Scientist: A methionine in one of the target's helices lies against both helices of our 64-residue minibinder. The target is a DUF4142 domain-containing protein from Aurantimonadaceae: MKTQFLTIAAIVALGLSAPAHAQTQAAPDGGAAMGESAMDTDKTAMPAPQNVKTATNFVPMAAVSNSFEIESSNLALTKSQNEDVRGFAEMMATDHSNAAMKMQQAVEESGTGLTVPTGLDARHQTMLDELSAADDSEFDAAYIAMQQKAHDEAVTLFTAYSQNGEDGPIKTFAANTLPTLKEHKQMVDAMK

The binder starts as: DDEFAKEFRVILDQFLRMARILFEEFFGDDDDGDEEKEEKFARQLPFLFKLFLSMFYRRFIRRL

Co-folded model of the target and the binder:
């Protein structure tokens, strides 16, 4: 059992060089169905973060927020030479990856049949593209500003759902994660 | 492509760190072997895979 898991982890590291065809065909197709119900093909506007009361809205919004935090922070670890920014980014990449995994667990325990998306919406993809294209001299300020905005939105979203969401594991996840998000917000607000 | 290699290493290192955290949470100093804990690990690891493969696609394939 344990030896088999170590072998799986090693295969994953090698498989990250696999051709794009596998990503284009199978797993993202589940994402396309999720997008149809949540983000990509459903023209229904998502509610404002403070008005989110259903897991159907919370899960995709929280998932996209987590994915953006991880990816933008990996960019910061690639591009920034400011040790305070890099330290914050390492925390963001780790804490938001853990939050995504905890949310997946909560969704599975909920019995709702919801799927946790792993992609970005158009707005967050645009933000990530802007960070990727930023000059070295502008990157840190752009990253910090985006982190401040993203955490304001996340604290609002998680507060609303932890207070007004359906009782169950997903609401509990939101309540348990909210203190970490508030701590992140305090940290990034101090980094100016 | 030094920037490509640097970004790839950052993402890979993050994935490996999360895999280690998951492994230690499941197999750490706790004695168990209970089936529920094993089932949680078996579901969580593929999701971690999906999460990081999605990021690799967006950063390295979509840009091409």
């Amino acid at each position: 059992m344990k030896t088999q898991f170590l072998t799986i982890a090693a295969i994953v590291a090698l498989g990250l060089s696999a051709p794009a065809h596998a990503q284009t065909q199978a797993a993202p197709d589940g994402g396309a169905a999720m997008g149809e119900s949540a983000m990509d093909t459903d023209k229904t506007a998502m509610p404002a973060p403070q008005n989110v009361k259903t897991a159907t809205n919370f899960v995709p919004m929280a998932a996209v927020s987590n994915s953006f935090e991880i990816e933008s922070s990996n960019l910061a670890l690639t591009k920034s030479q400011n040790e305070d920014v890099r330290g914050f980014a390492e925390m963001m990449a780790t804490d938001h990856s853990n939050a995504a995994m905890k949310m997946q667990q909560a969704v599975e325990e909920s019995g709702t049949g919801l799927t946790v998306p792993t992609g970005l919406d158009a707005r967050h993809q645009t933000m990530l593209d802007e960070l990727s294209a930023a000059d070295d001299s502008e990157f840190d300020a752009a990253y910090i500003a985006m982190q401040q905005k993203a955490h304001d939105e996340a604290v609002t979203l998680f507060t609303a759902y932890s207070q007004n969401g359906e009782d169950g594991p997903i609401k509990t996840f939101a309540a348990n994660t909210l203190p970490t998000l508030k701590e992140h917000k305090q940290m990034v607000d101090a980094m100016k | 492509d030094d920037e490509f290699a640097k970004e790839f290493r950052v993402i890979l290192d993050q994935f490996l760190r999360m895999a280690r955290i998951l492994f230690e949470e499941f197999f750490g100093d706790d004695d168990d072997g209970d089936e529920e804990k094993e089932e949680k690990f078996a579901r969580q690891l593929p999701f971690l895979f999906k999460l990081f493969l999605s990021m690799f696609y967006r950063r390295f394939i979509r840009r091409l």

Colleague: That is the target's Met101. Every structure and outcome here reflects how a predictive model sees the interface, with nothing measured in a lab.

Scientist: If L12F/L16R went into the binder, would the complex be more or less stable?

Colleague: About equally stable, by prediction. Neither helix 1 position holds a steady contact before or after. The pose shifts a little or trades contacts without clear benefit, and the starting design stays.

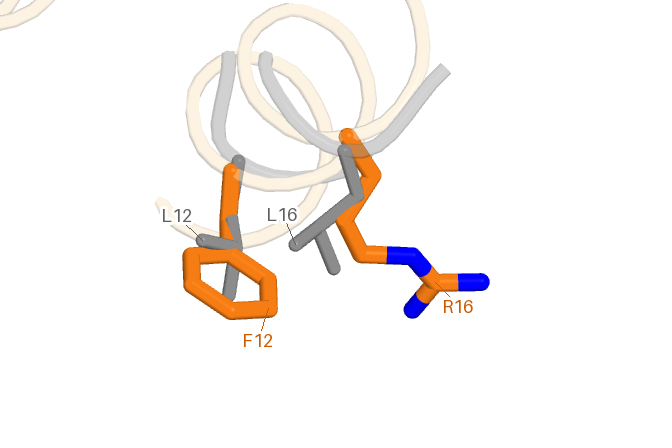
L12F/L16R, with the old binder laid onto the new pose and no target residue near enough to draw; close-ups show old side chains gray, new ones orange and target residues blue. Here and below, any dashes link polar atoms that lie close in one sampled model; the description keeps to bonds found in a majority of the models.

Scientist: What does Q44R/S54V do to the strength of the complex?

Colleague: It is predicted to weaken it. In helix 2, Arg44 trades a hydrogen bond to the target's Met101 backbone for one to Gln105. Val54 only grazes target Thr118, and binder Leu51 and Arg58 lose that residue too. Branched valine may fit poorly against this loop.

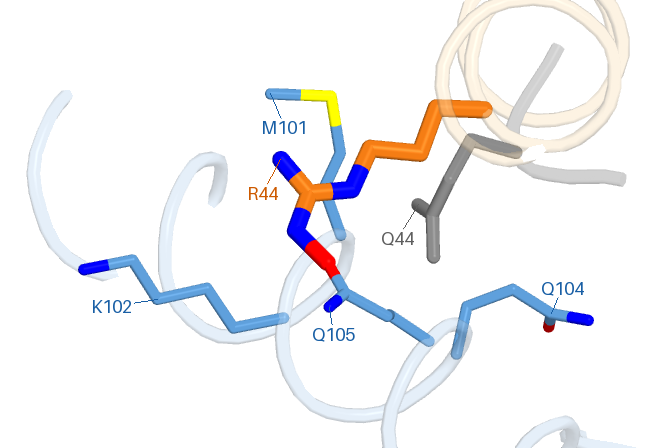
Q44R beside target Met101, Lys102, Gln104 and Gln105.

Scientist: Would F15Y/F23W/F41V/K50N be a step backward?

Colleague: Yes, predicted binding worsens. Only Lys50 had a steady contact, against target Thr118, and the shorter asparagine loses it. The phenylalanine substitutions might also disturb the binder's own packing.

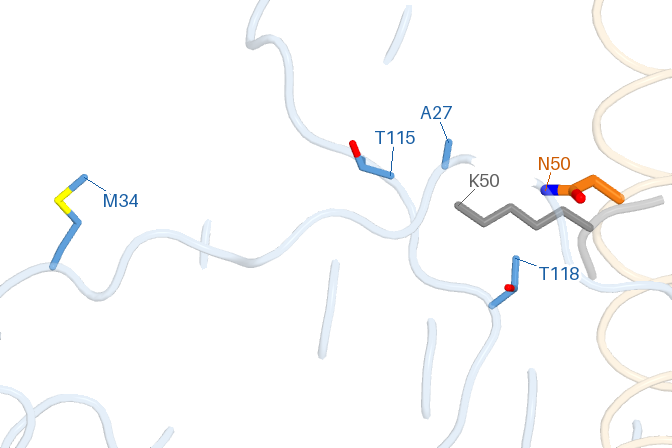
K50N with target Ala27, Met34, Thr115 and Thr118.

Scientist: How would you characterise the effect of F47M/R58L?

Colleague: Very unfavourable: predicted binding suffers, and the model finds no reliable placement. Binder Phe47 sat among target Ala100, Met101, Gln104, Val116 and Thr118. Arg58 paired with target Glu71 and hydrogen-bonded to the Thr118 backbone, which leucine's side chain cannot do. Either loss could be responsible.

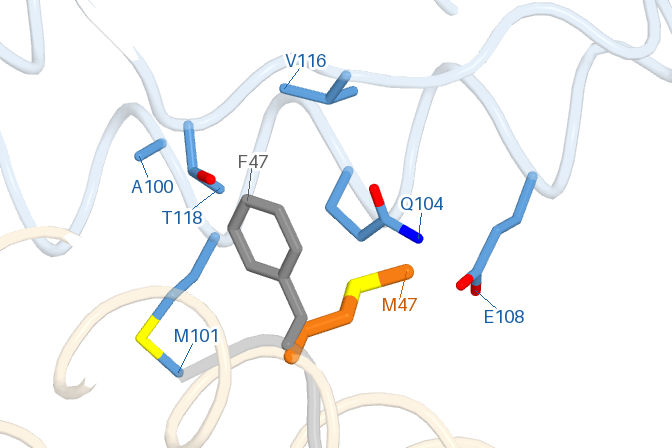
F47M laid onto the earlier pose, among target Ala100, Met101, Gln104, Val116 and Thr118.

Scientist: Is the complex more or less stable with F47T/F49M?

Colleague: Much less stable in the prediction, again without a convincing pose. Threonine is probably too small for the space binder Phe47 fills. Both mutants lacking that ring fare badly, though this one also replaces Phe49, which rested on target Val12.

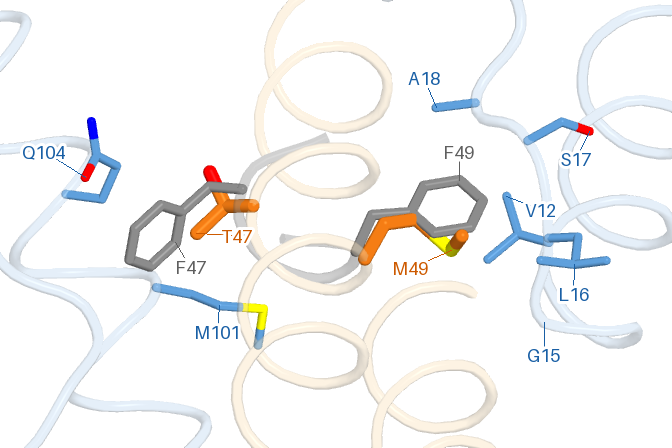
F47T/F49M near target Val12, Leu16, Met101 and Gln104.

Scientist: What does E3D/Y57R do to binding strength?

Colleague: The model says it weakens it. Binder Tyr57 lay against target Gln23, while arginine finds no lasting partner. Asp3 loses a marginal contact with target Thr78 and Lys79, and the pose shifts, so the cause is unclear.

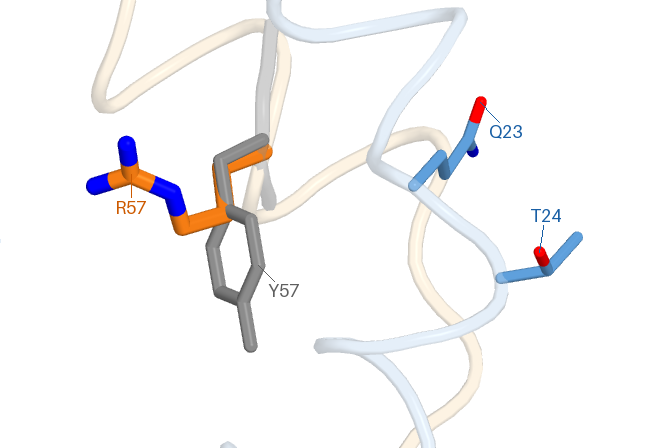
Y57R beside target Gln23 and Thr24.

Scientist: Would I11L/L16R set the binder back?

Colleague: No, it is a predicted step forward, and becomes the best design so far. Leu11 gives up isoleucine's contact with target Asn74, and Arg16 has no steady partner. In the shifted pose, binder Gln14 hydrogen-bonds to Asn74 and meets target Ile70. Leucine may seat the helix better, but similar shifts accompanied L12F/L16R, so contacts don't fully explain the gain.

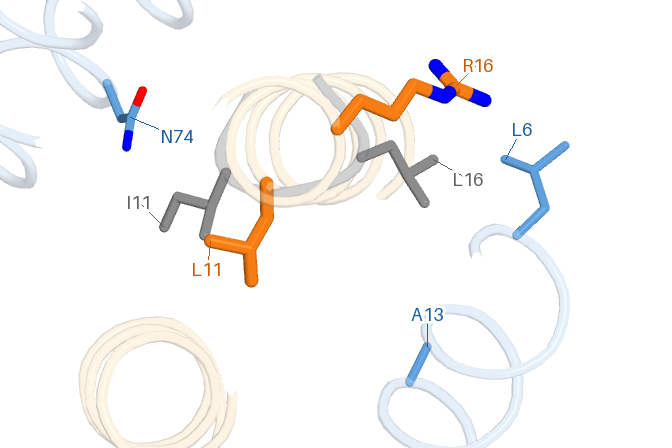
I11L/L16R with target Leu6, Ala13 and Asn74.

Scientist: Building on that design, what is the effect of Q14R/R58G?

Colleague: Strongly unfavourable for predicted binding, with no dependable pose. Binder Gln14 hydrogen-bonded to target Asn74 and Ser97, where arginine may be too long. Glycine at 58 removes the salt bridge to target Glu71 and tends to destabilise helices.

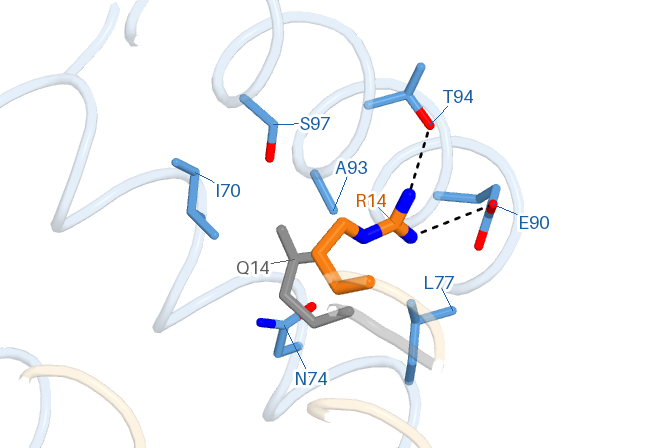
Q14R among target Ile70, Asn74, Ala93 and Ser97.

Scientist: Would F15Y/R20Q/I21L/L53I make the complex more or less stable?

Colleague: Less stable, as modelled. Binder Leu21 keeps isoleucine's contacts with target Ser97, Asn98 and Met101 and adds Thr94, while Tyr15 reaches target Val12. Positions 20 and 53 stay uninvolved. These contacts don't account for the decline.

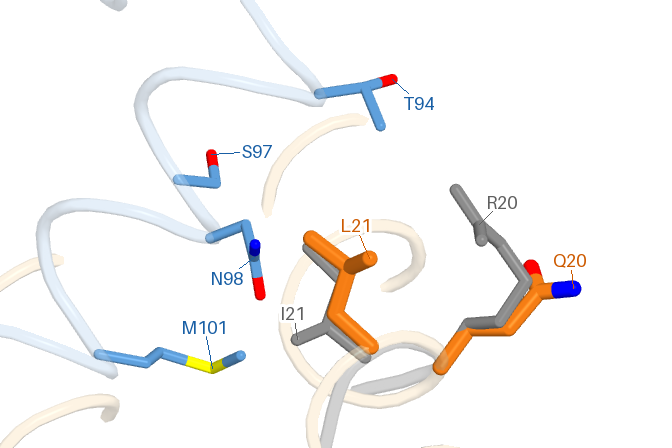
I21L/R20Q, with the old binder laid onto the new pose, near target Thr94, Ser97, Asn98 and Met101.

Scientist: How does V10S/R20L/L22V/Y57W change the strength of the complex?

Colleague: It is expected to weaken it. Binder Val10 covered target Asn74, Leu77 and Thr78, and Leu22 lay on Met101. The smaller replacements hardly reach these surfaces, so lost nonpolar packing is a plausible cause. Positions 20 and 57 have no steady contact either way.

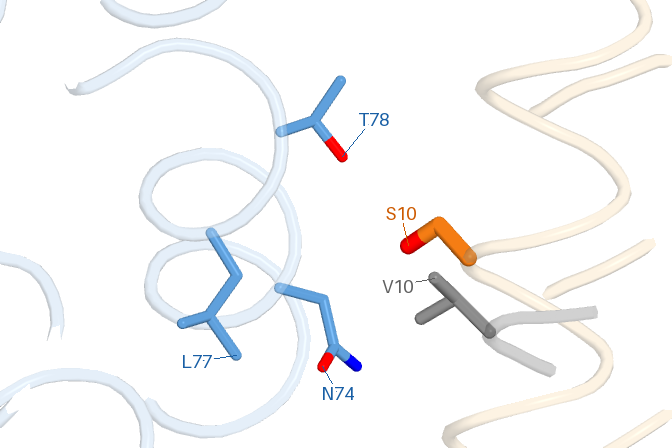
V10S beside target Asn74, Leu77 and Thr78.

Scientist: Would K50E/M55Q be a step backward?

Colleague: Yes, predicted binding worsens sharply. Yet Glu50 still meets target Thr118, and Gln55 stays on target Glu71 while adding a hydrogen bond to Asn74. Binder Gln14 loses its own bond to Asn74, so the two may compete. The charge reversal could also hurt against this acidic target.

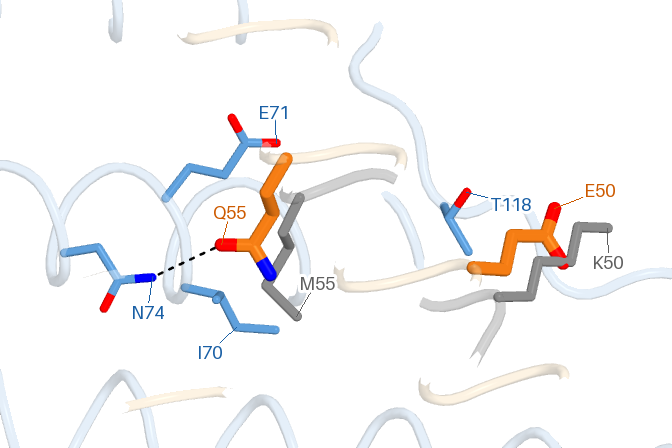
K50E/M55Q with target Ile70, Glu71, Asn74 and Thr118.

Scientist: Characterise the effect of Q14N/R59I.

Colleague: Favourable: predicted binding improves, and both are carried forward. The shorter Asn14 keeps the hydrogen bond to target Asn74, leaving Ile70 and Ser97 for Ala93. Arg59 only brushed the target, and isoleucine has no steady contact. Binder Met18 gains packing on target Ser97 and Asn98, perhaps through a closer fit, though neither substitution can be credited alone.

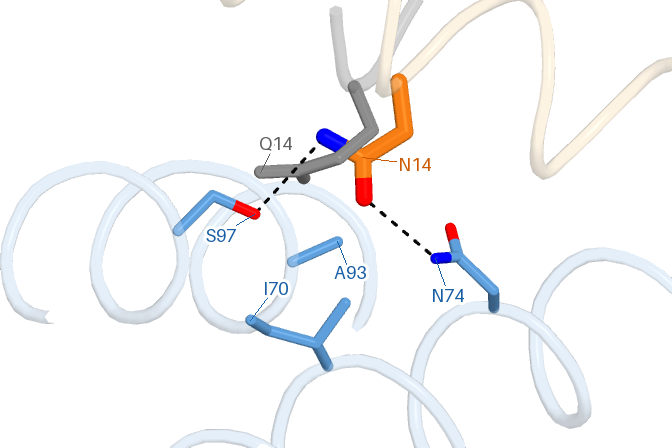
Q14N among target Ile70, Asn74, Ala93 and Ser97.

Scientist: If E7Q/D13R/F52Y/M55I went in next, would the complex be more or less stable?

Colleague: More stable, the model predicts, making this the best design so far. Binder Tyr52 hydrogen-bonds to target Ser97, which phenylalanine only grazed and has no hydroxyl to bond with. Gln7 settles against target Thr78, its backbone bonding to Asn74. Ile55 keeps nonpolar packing on target Ile70 and Glu71. The gain belongs to the whole set, and comes despite Arg13 approaching the target's like-charged Arg86.

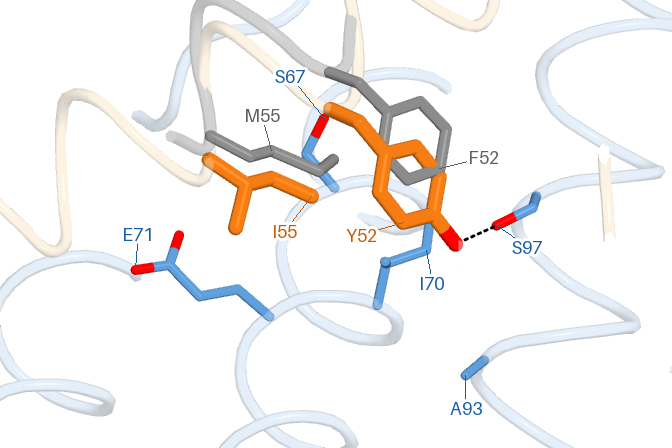
F52Y/M55I with target Ser67, Ile70, Glu71, Ala93 and Ser97.

Scientist: What does L45D/I55Y do to the strength of that complex?

Colleague: It greatly weakens it in the prediction, leaving no trustworthy pose. Tyrosine may be too bulky where binder Ile55 met target Ile70 and Glu71. Leu45 had no steady target contact, but aspartate there could unsettle helix 2.

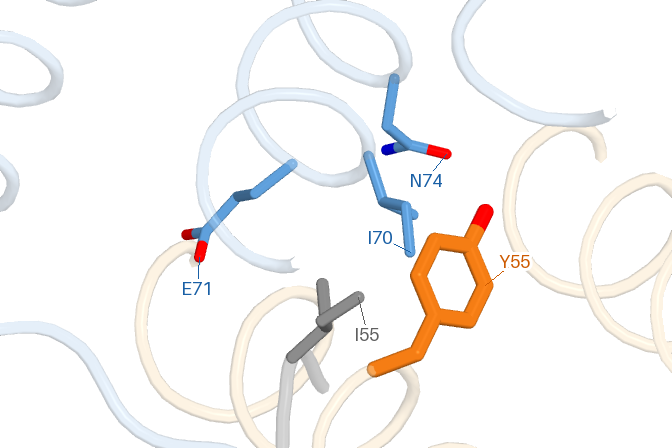
I55Y laid onto the earlier pose, beside target Ile70, Glu71 and Asn74.

Scientist: Would L11Y/N14A/M18L/A42I be a step backward?

Colleague: Yes, a large predicted one, and the binder's placement becomes uncertain. Leu11 had come to rest on target Asn74, Asn14 only skimmed the surface by now, and Met18 spanned target Thr94, Ser97 and Asn98. Reshaping that face of helix 1 may spoil the fit. Ala42 had no steady contact.

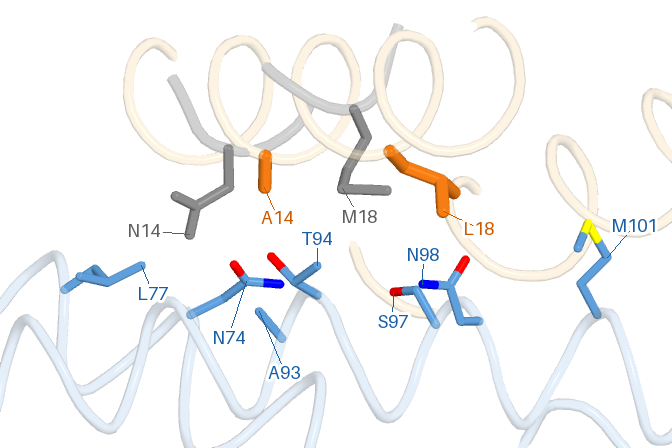
N14A/M18L near target Asn74, Ala93, Thr94, Ser97 and Asn98.

Scientist: How would you describe the effect of L53A/S54A?

Colleague: Neutral: predicted binding is about unaltered, and the best design so far stays. Leu53 had no steady contact here. Ala54 still rests on target Thr118 without serine's hydrogen bond. That suggests the bond is dispensable, and that any trouble with valine earlier came from its bulk.

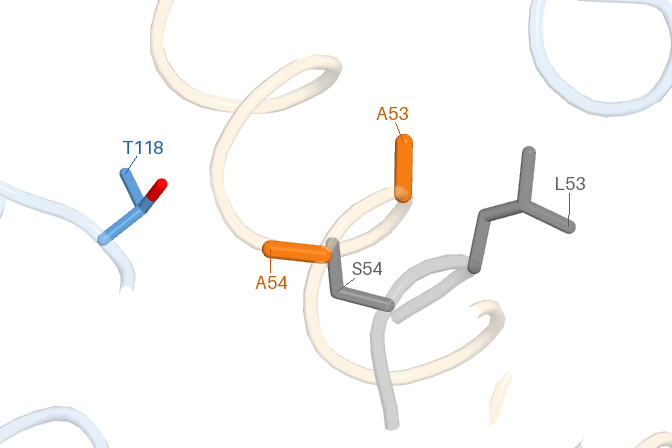
L53A/S54A beside target Thr118.

Scientist: With V10A/L11Q/F41Y/I55M, is the complex more or less stable?

Colleague: Far less stable, by prediction. Binder Ala10 loses valine's packing on target Leu77 and scarcely reaches Asn74, echoing serine there. Gln11 retains its contacts with target Asn74, Tyr41 has no steady partner, and Met55 restores a residue earlier designs tolerated. Position 10 is a reasonable suspect, but it never changes alone.

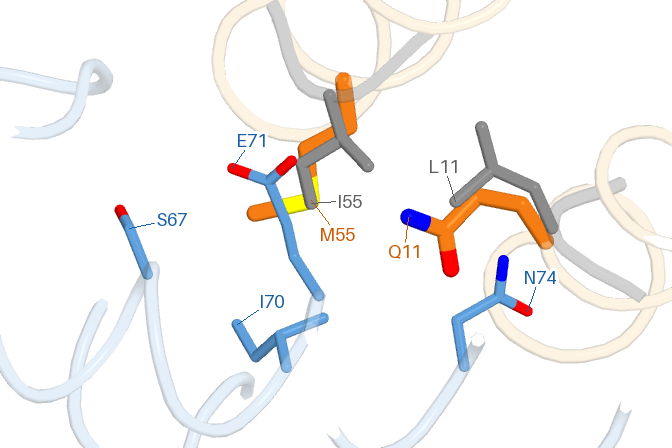
L11Q/I55M with target Ser67, Ile70, Glu71 and Asn74.

Scientist: Which design comes out best overall?

Colleague: The one carrying E7Q/I11L/D13R/Q14N/L16R/F52Y/M55I/R59I. It is predicted to bind far better than the start, with a confidently modelled interface: DDEFAKQFRVLLRNFRRMARILFEEFFGDDDDGDEEKEEKFARQLPFLFKLYLSIFYRIFIRRL

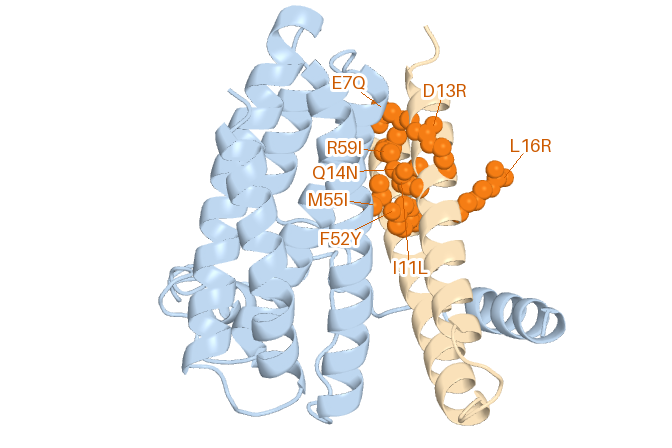
The final complex, with the target pale blue, the binder pale orange and side chains that differ from the start as orange spheres.

Scientist: So what does this target want from a binder?

Colleague: The predictions favour an aromatic ring at binder position 47, between target Met101 and the Val116 to Thr118 loop, and arginine at 58 to reach Glu71 and that loop's backbone. They favour nonpolar side chains at binder 10, 18, 22 and 55, covering target Leu77, the stretch from Thr94 to Met101, and Ile70. The best design also has Leu11 against target Asn74 and Tyr52 bonding to Ser97, while binder Arg17, Arg43 and Arg62 pair with target Glu90, Glu108 and Asp129. Binder position 54 does well with a small residue, serine or alanine.

They disfavour replacing binder Phe47 or Arg58, shrinking Val10, losing Lys50, or putting glutamine or tyrosine at 55. Since every mutant combines substitutions, each single-position preference remains an inference.